The target was an IrrE N-terminal-like domain-containing protein from Clostridium.

Target sequence: MNKIIKNQVNKLIKKYNTHNAFEIADELGIIVIKEPLDDNINGFYQYFKRNRIIYINSKLDEHNQLIVASHELGHAILHSKLNIVFLEENTFCVKNRYEKEANMFAIELLLQDKILNQYIGYTLDQISAAESIPLELLKLKFKV

Starting minibinder sequence: MSEEELIELIEEYIFSKKTIEVLESSIARPEEFSEEVINAYRSLAEYYKRLAEELAEEIKEALQ

Predicted complex (target, then binder):
Amino acid sequence: MNKIIKNQVNKLIKKYNTHNAFEIADELGIIVIKEPLDDNINGFYQYFKRNRIIYINSKLDEHNQLIVASHELGHAILHSKLNIVFLEENTFCVKNRYEKEANMFAIELLLQDKILNQYIGYTLDQISAAESIPLELLKLKFKV
Amino acid sequence: MSEEELIELIEEYIFSKKTIEVLESSIARPEEFSEEVINAYRSLAEYYKRLAEELAEEIKEALQ
């Protein structure tokens, strides 16, 4: 599963020459809506009238909005015909398989393997702080 | 159905029920959100309610 998702992410990055989720969504015709949502909802993905639609909670700061967009783009690519809510309480430490897959997509988009050479000797906590990536999300990339 | 598959169904069911709870709580406070967001919440709540019913039936069947 991880290798399949990583390969899909790498193909998107190569095709559109970007790893920014908002730029990729725009290239793919995925509608992105930023609005205030419930504090317990980071975002959600909706398939409606043949459109892939990503909602992002605008109450989040811009960095966290990018993390959420990367997660929701994962749904648009991997789970395109589903409707899925990303709950705040399940942020990156979740047992639901669809959320796990979206998190795996997000971490591969946010942190490419080629950057890891800069962190030889670093702990995961240190990488998390340096890249501003939640530790639990980062752990998914290094699990077997 | 394996034990692992049954656990996954139960986890998906629990996730669905929690999601409905959050969505309905938000729908009960419509002044806090745009009409577009409220309509999306209602659509999602309907979706998850149907999914939860299907999962409940699958779980019941597996426990027989």

All structures and changes in binding were computational predictions, not laboratory measurements.

## Variant 1: position 40

The p.Ala40Asn variant was predicted to bind more weakly than the baseline, which at this point was the starting design. Ala40, in the binder's second helix, had rested against target Phe44 and Tyr55. With asparagine there, the binder could not be placed reliably on the target. A larger, polar side chain was probably hard to accommodate against these aromatic rings. The mutation was dropped.

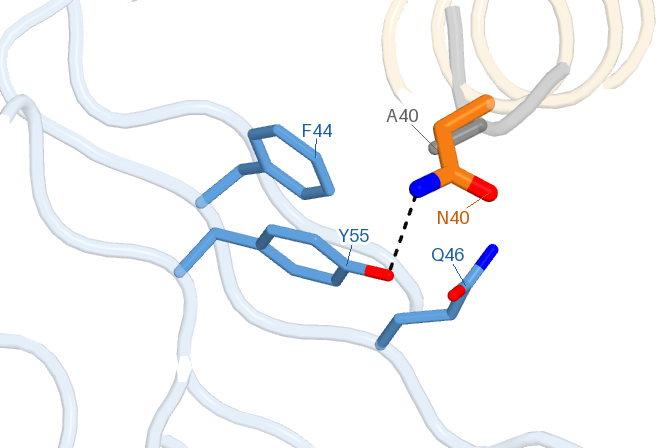
Close-up of p.Ala40Asn, with the old side chain in gray, the new one in orange, and target Phe44, Gln46 and Tyr55 in blue. Dashes in these pictures mark polar contacts in a single prediction; only those that persist from model to model count as bonds in the text.

## Variant 2: position 8

Relative to the baseline, p.Glu8Gln left predicted affinity about the same. Glu8, in the binder's first helix, had no consistent contact with the target, and glutamine only grazed target Lys95 and Arg97. Removing a negative charge near these basic residues seemed to matter little, as would suit a position at the rim of the interface. Glu8 was retained.

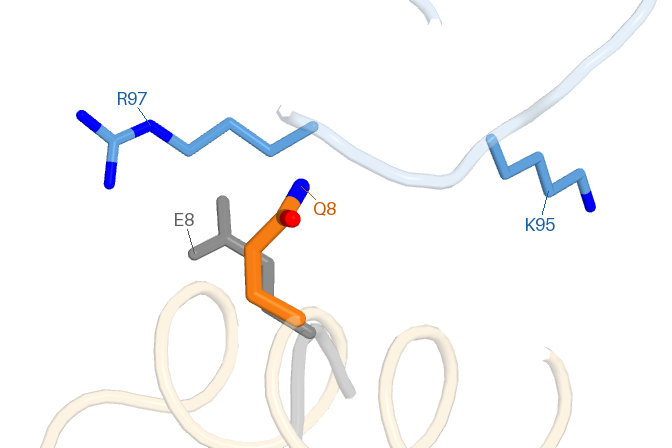
Close-up of p.Glu8Gln with target Lys95 and Arg97.

## Variant 3: position 36

Following p.Glu36Arg, modelled affinity increased over the baseline. Glu36, early in the binder's second helix, had hydrogen-bonded to target Tyr55 but sat close to the like charge of target Glu35. Arginine formed a salt bridge with Glu35 and lay against target Ile33 and Tyr55. Turning repulsion into attraction, with some added packing from the long side chain, probably outweighed the lost hydrogen bond. This variant became the baseline.

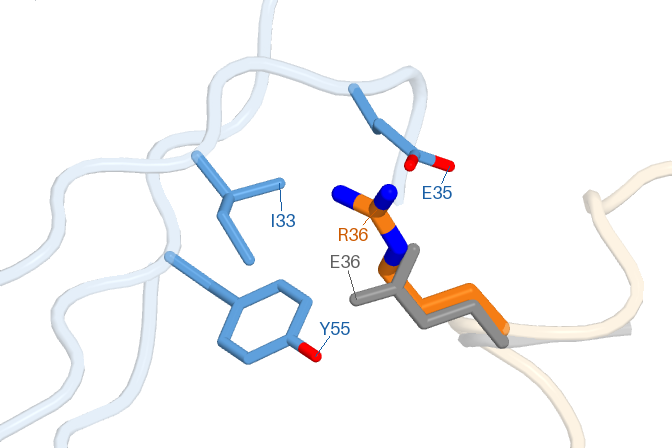
Close-up of p.Glu36Arg with target Ile33, Glu35 and Tyr55.

## Variant 4: positions 12 and 47

For p.Glu12Leu + p.Tyr47Trp, predicted binding remained essentially unchanged. In the binder's first helix, Glu12 had only brushed target Tyr98, whereas leucine settled against both Asn96 and Tyr98. In the second helix, tryptophan kept the contact of Tyr47 with target Asn83 and also reached Leu82.

Elsewhere, target Val85 gained contact with binder Leu23 and lost it with binder Leu44. The extra hydrophobic contact brought no clear net benefit, although opposing effects of the two mutations could not be excluded. Neither was kept.

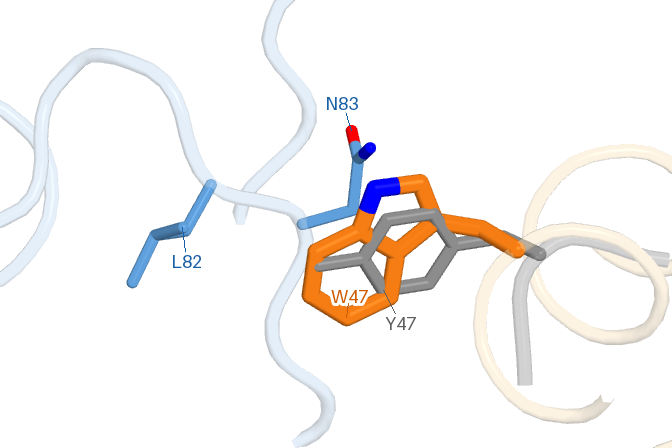
Close-up of p.Tyr47Trp with target Leu82 and Asn83.

## Variant 5: position 40

The p.Ala40Leu variant was expected to bind far more weakly than the baseline. In this baseline, binder Ala40 touched target Phe44. Leucine reached Tyr55 as well, but binder Arg36 lost its own contact with Tyr55, and binder Leu44 came away from target Val85.

The larger side chain may have wedged the second helix out of position. Since both polar asparagine and nonpolar leucine had fared poorly, size appeared to be the main constraint. Ala40 stayed.

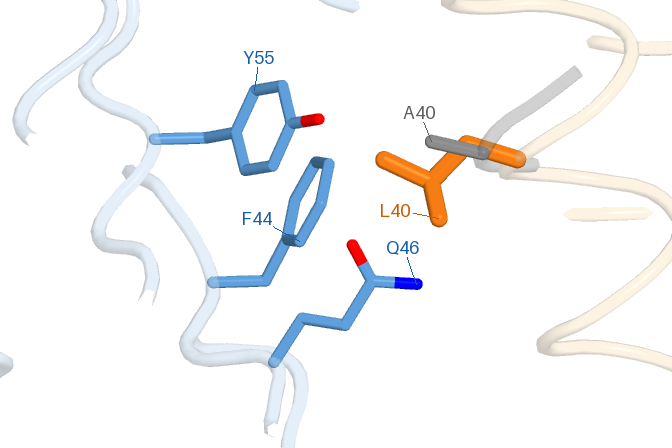
Close-up of p.Ala40Leu with target Phe44, Gln46 and Tyr55.

## Variant 6: positions 11, 33, 36 and 37

Against the baseline, p.Glu11Tyr + p.Phe33Thr + p.Arg36Tyr + p.Val37Trp sharply lowered predicted affinity. No dependable bound arrangement emerged, so only the old contacts could be examined. Binder Glu11 had lain against target Lys95, and Phe33, in the binder's loop, had covered target Leu37 and Asp38. Binder Arg36 had paired with target Glu35, while binder Val37 fitted against target Glu35 and Leu37.

Losing an aromatic ring and a salt bridge while adding bulk nearby could have disrupted this patch, but no single mutation could be blamed. The set was discarded.

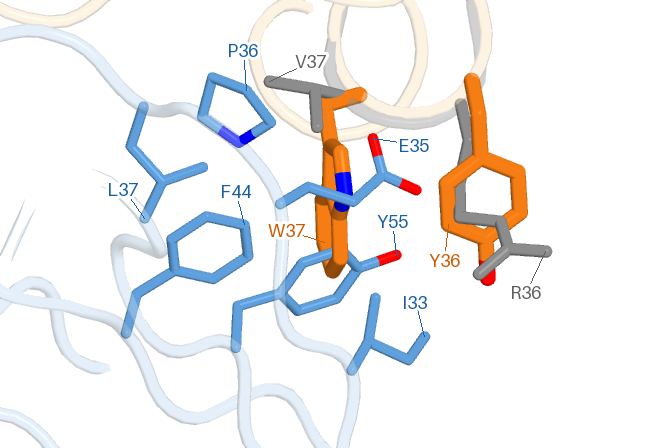
Close-up of p.Val37Trp and p.Arg36Tyr, laid onto the earlier design's pose, with target Ile33, Glu35, Pro36, Leu37, Phe44 and Tyr55.

## Variant 7: position 18

After p.Lys18Gln, computed affinity was maintained at about the baseline level. Lys18, in the binder's first helix, had formed a salt bridge with target Glu89. Glutamine instead hydrogen-bonded to neighbouring Asn90. One polar interaction apparently substituted for another on this target loop, suggesting that the positive charge was not essential. The baseline kept its lysine.

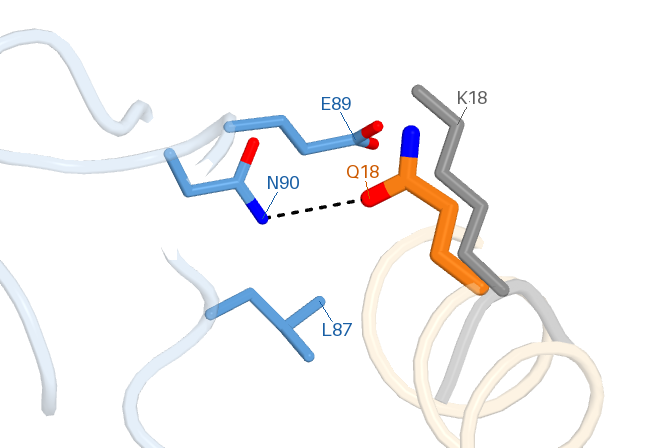
Close-up of p.Lys18Gln with target Leu87, Glu89 and Asn90.

## Variant 8: position 47

For p.Tyr47Arg, binding was predicted to deteriorate. Arginine lay against target Asn83 as tyrosine had, and binder Leu23 gained a contact with target Val85, so the contacts did not explain the decline. Given that tryptophan had been tolerated in variant 4, a broad aromatic ring may suit this position better than a flexible, charged chain. Tyr47 was retained.

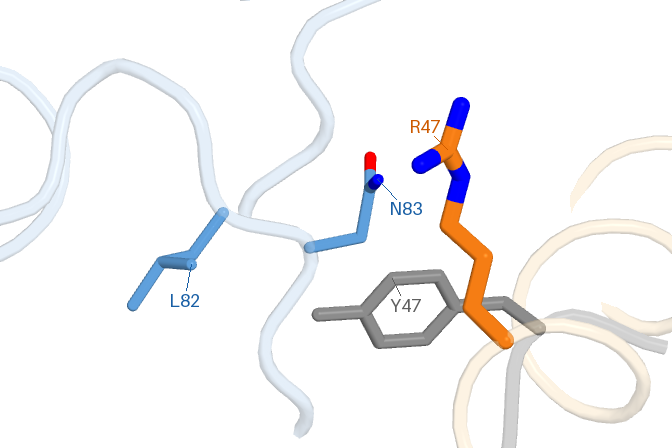
Close-up of p.Tyr47Arg with target Leu82 and Asn83.

## Variant 9: positions 11, 15, 33 and 40

The p.Glu11Met + p.Phe15Leu + p.Phe33Asp + p.Ala40Arg variant was predicted to bind much more weakly than the baseline. Its position on the target was left uncertain. In the binder's first helix, Glu11 had contacted target Lys95, and Phe15 had contacted target Glu99.

Aspartate at binder position 33 replaced the ring covering target Leu37 and Asp38, potentially setting two negative charges together. Arginine at position 40 put a long side chain against target Phe44, where even smaller replacements had been unfavorable. Either was a plausible cause, though their effects were not separated. None of the mutations was carried forward.

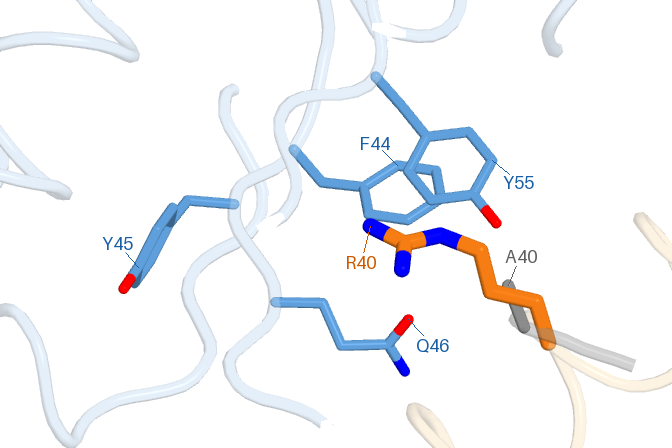
Close-up of p.Ala40Arg, laid onto the earlier design's pose, with target Phe44, Tyr45, Gln46 and Tyr55.

## Variant 10: position 23

Compared with the baseline, p.Leu23Tyr greatly reduced modelled affinity. Leu23, in the binder's first helix, had made only slight contact with target Ile41. Tyrosine pressed against both Ile41 and Val85. In the second helix, binder Val37 and Ala40 gained contact with target Tyr55, while binder Leu44 lost Val85.

The added contacts did not account for the decline. One possibility was that the bulky ring and its hydroxyl fitted poorly among nonpolar side chains and shifted the helices. Leu23 stayed.

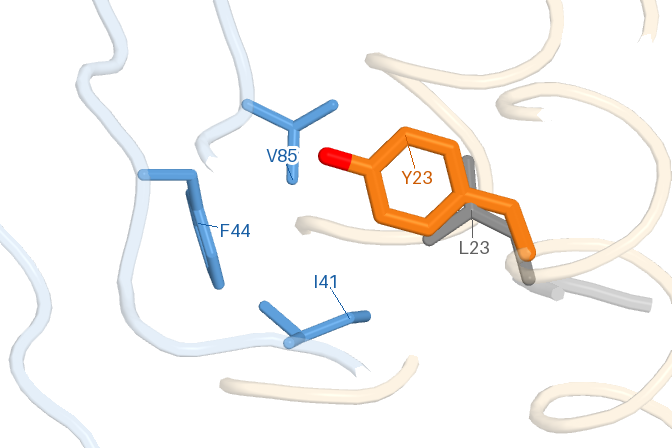
Close-up of p.Leu23Tyr with target Ile41, Phe44 and Val85.

## Variant 11: positions 15 and 19

With p.Phe15His + p.Thr19Val, predicted affinity rose above the baseline. Both positions lay in the binder's first helix. Phe15 had rested on target Glu99, whereas histidine contacted target Leu87 and hydrogen-bonded to Asn90. Valine kept the contact of Thr19 with target Val85 and added Leu87. Binder Lys18 also drew against target Leu87 and Glu89, although binder Tyr48 lost its hydrogen bond to the backbone of target Asn83.

Exchanging threonine's hydroxyl for a methyl group plausibly suited the hydrophobic strand, while histidine offered a ring able to bond with the polar loop beside it. Their individual contributions were unresolved, and both entered the baseline.

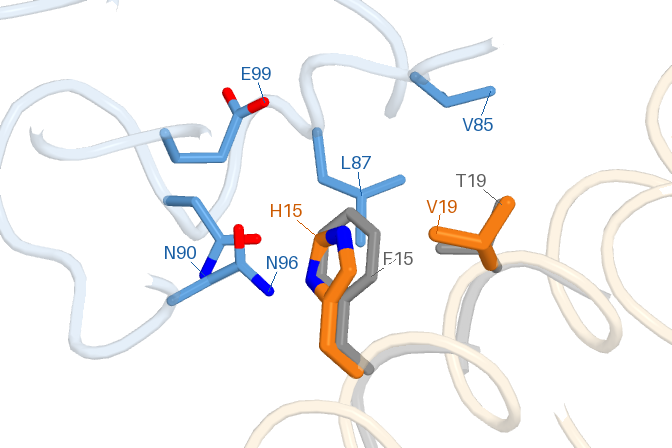
Close-up of p.Phe15His and p.Thr19Val with target Val85, Leu87, Asn90, Asn96 and Glu99.

## Variant 12: positions 23, 26, 29 and 41

For p.Leu23Phe + p.Ser26Glu + p.Arg29Met + p.Tyr41Trp, predicted binding deteriorated severely. No trustworthy complex was obtained. In the baseline, target Asp38 had been held by a hydrogen bond from binder Ser26, a salt bridge from binder Arg29, and a hydrogen bond to its backbone from binder Tyr41. Tyr41 had also lain against target Ile41 and Phe44, and binder Leu23 had grazed Ile41.

The mutations removed these polar partners, brought a negative charge near Asp38 and enlarged two side chains beside Ile41. Any of these changes could have contributed. The baseline stood.

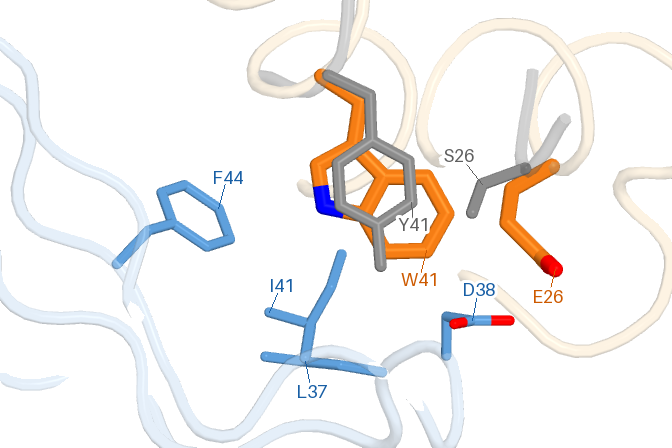
Close-up of p.Tyr41Trp and p.Ser26Glu with target Leu37, Asp38, Ile41 and Phe44.

## Variant 13: positions 23 and 34

The p.Leu23Tyr + p.Ser34His variant was expected to show far weaker binding than the baseline. It yielded no reliable binding geometry. The mutations replaced binder Leu23, in light contact with target Ile41, and the loop residue Ser34, which had hydrogen-bonded to target Glu35. Because p.Leu23Tyr alone had been strongly unfavorable, it was the likelier cause, and the effect of histidine remained unknown. Both were dropped.

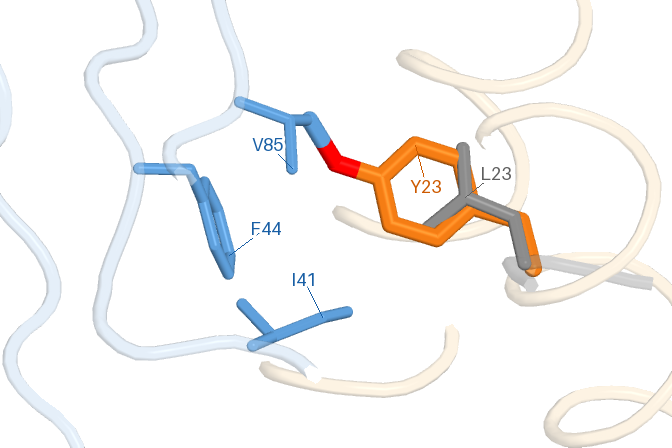
Close-up of p.Leu23Tyr with target Ile41, Phe44 and Val85.

## Variant 14: positions 11, 19, 41 and 44

Relative to the baseline, p.Glu11Leu + p.Val19Leu + p.Tyr41Arg + p.Leu44Tyr lowered computed affinity by a wide margin. The binder again lacked a credible placement. Its Glu11 had touched target Lys95, Val19 had fitted against target Val85 and Leu87, and Leu44 had spanned target Phe44, Asn83 and Val85.

Enlarging positions 19 and 44 may have crowded this largely hydrophobic surface. Replacing binder Tyr41 with arginine also put a charge where a ring had met target Ile41 and Phe44. The causes could not be disentangled, and the variant was set aside.

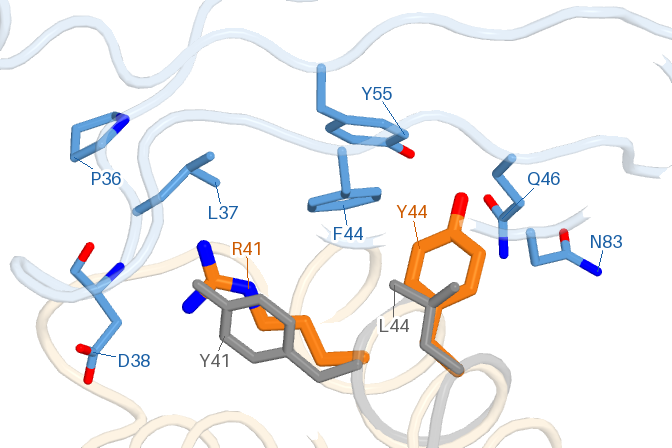
Close-up of p.Leu44Tyr and p.Tyr41Arg, laid onto the earlier design's pose, with target Pro36, Leu37, Asp38, Phe44, Gln46, Tyr55 and Asn83.

## Variant 15: positions 12, 26, 33 and 37

Following p.Glu12Leu + p.Ser26Asn + p.Phe33Tyr + p.Val37Trp, modelled affinity fell far below the baseline. The bound structure was too uncertain to give new contacts. Binder Glu12 had skimmed target Asn96 and Tyr98, while binder Ser26, Phe33 and Val37 had lined the target's stretch from Glu35 to Asp38.

All three replacements along that stretch were larger, suggesting crowding. Tryptophan at position 37 was a suspect because it had also appeared in variant 6, but it was never tested alone. Leucine at position 12 had been tolerated in variant 4. Nothing was kept.

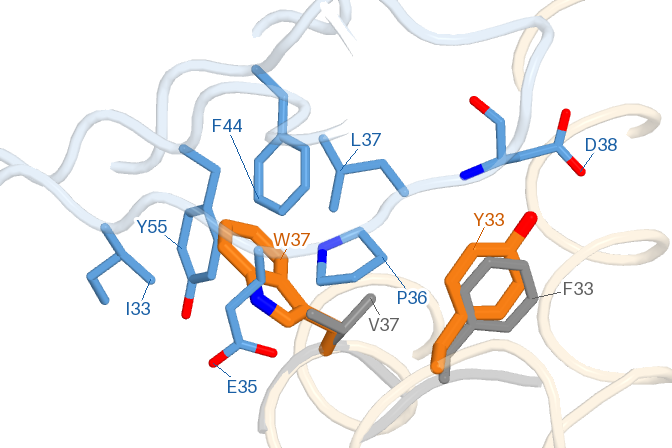
Close-up of p.Val37Trp and p.Phe33Tyr, laid onto the earlier design's pose, with target Ile33, Glu35, Pro36, Leu37, Asp38, Phe44 and Tyr55.

## Variant 16: positions 8, 11, 12 and 26

For p.Glu8Asp + p.Glu11Tyr + p.Glu12Ile + p.Ser26Ala, binding was predicted to improve on the baseline. All four positions were in the binder's first helix. Asp8 just reached target Arg97, Tyr11 lay against target Lys95 as glutamate had, and Ile12 turned a glancing contact with target Tyr98 into steady packing. Ala26 gave up serine's hydrogen bond to target Asp38 but stayed in contact with it.

Binder His15 left target Leu87 and Asn90 and instead hydrogen-bonded to Asn96 and the backbone of Val85. Binder Tyr48 regained its bond to the backbone of target Asn83. Binder Leu44 lost target Val85, so that contact was evidently dispensable.

Better nonpolar packing and the rearranged hydrogen bonds may have helped, but no mutation could be credited alone. The presence of Tyr11 suggested that the loss in variant 6 had come from its other mutations. All four mutations were kept.

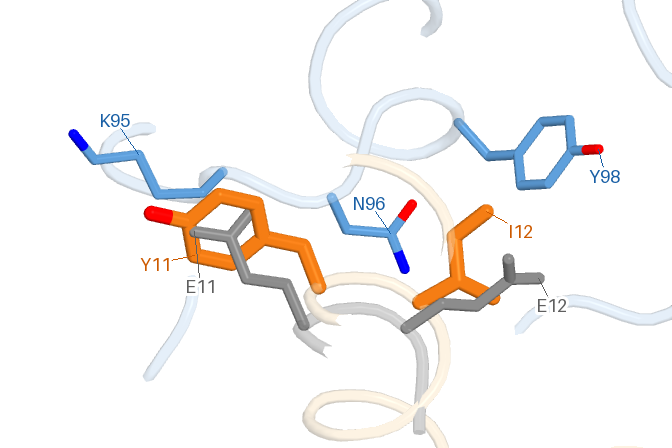
Close-up of p.Glu11Tyr and p.Glu12Ile with target Lys95, Asn96 and Tyr98.

## The resulting design and the target's preferences

Variant 16 was the best design overall, carrying p.Glu8Asp + p.Glu11Tyr + p.Glu12Ile + p.Phe15His + p.Thr19Val + p.Ser26Ala + p.Glu36Arg. Its interface was modelled with confidence, and its predicted binding was far better than that of the starting design.

Final sequence: MSEEELIDLIYIYIHSKKVIEVLESAIARPEEFSERVINAYRSLAEYYKRLAEELAEEIKEALQ

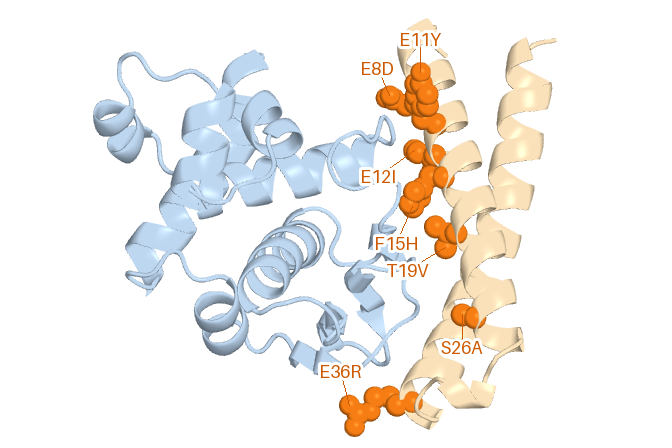
The whole final complex, with the target in pale blue, the binder in pale orange, and side chains that differ from the start as orange spheres.

Along the binder's first helix, the predictions favored compact nonpolar side chains against the target's hydrophobic residues: Val19 against Val85 and Leu87, and the unchanged Val22 against Ile41 and Leu87. They also favored Tyr11 and Ile12 beside target Lys95 and Tyr98, and a hydrogen-bonding histidine at position 15, though these gains came only in combinations. Binder position 18 accepted lysine or glutamine, and position 8 appeared to matter little.

At the target's acidic patch, the predictions favored positive charge, most clearly binder Arg36 opposite Glu35. Target Asp38 remained paired with binder Arg29, with a small residue at binder position 26 alongside. Binder Phe33 and Val37 covered target Leu37. Further along the second helix, Ala40, Tyr41 and Leu44 met target Phe44, an aromatic residue at position 47 lay against target Asn83, and Tyr41 and Tyr48 hydrogen-bonded to the target's backbone.

The clearest things to avoid, by these predictions, were enlarging binder Ala40, placing tyrosine at position 23 or arginine at 47, and setting an acid at 36 opposite target Glu35. Variants that replaced binder Phe33, Val37 or Tyr41 also fared poorly, though always with other mutations present. Overall, the predictions favored matched charges and snugly fitting side chains over added bulk in the middle of the interface.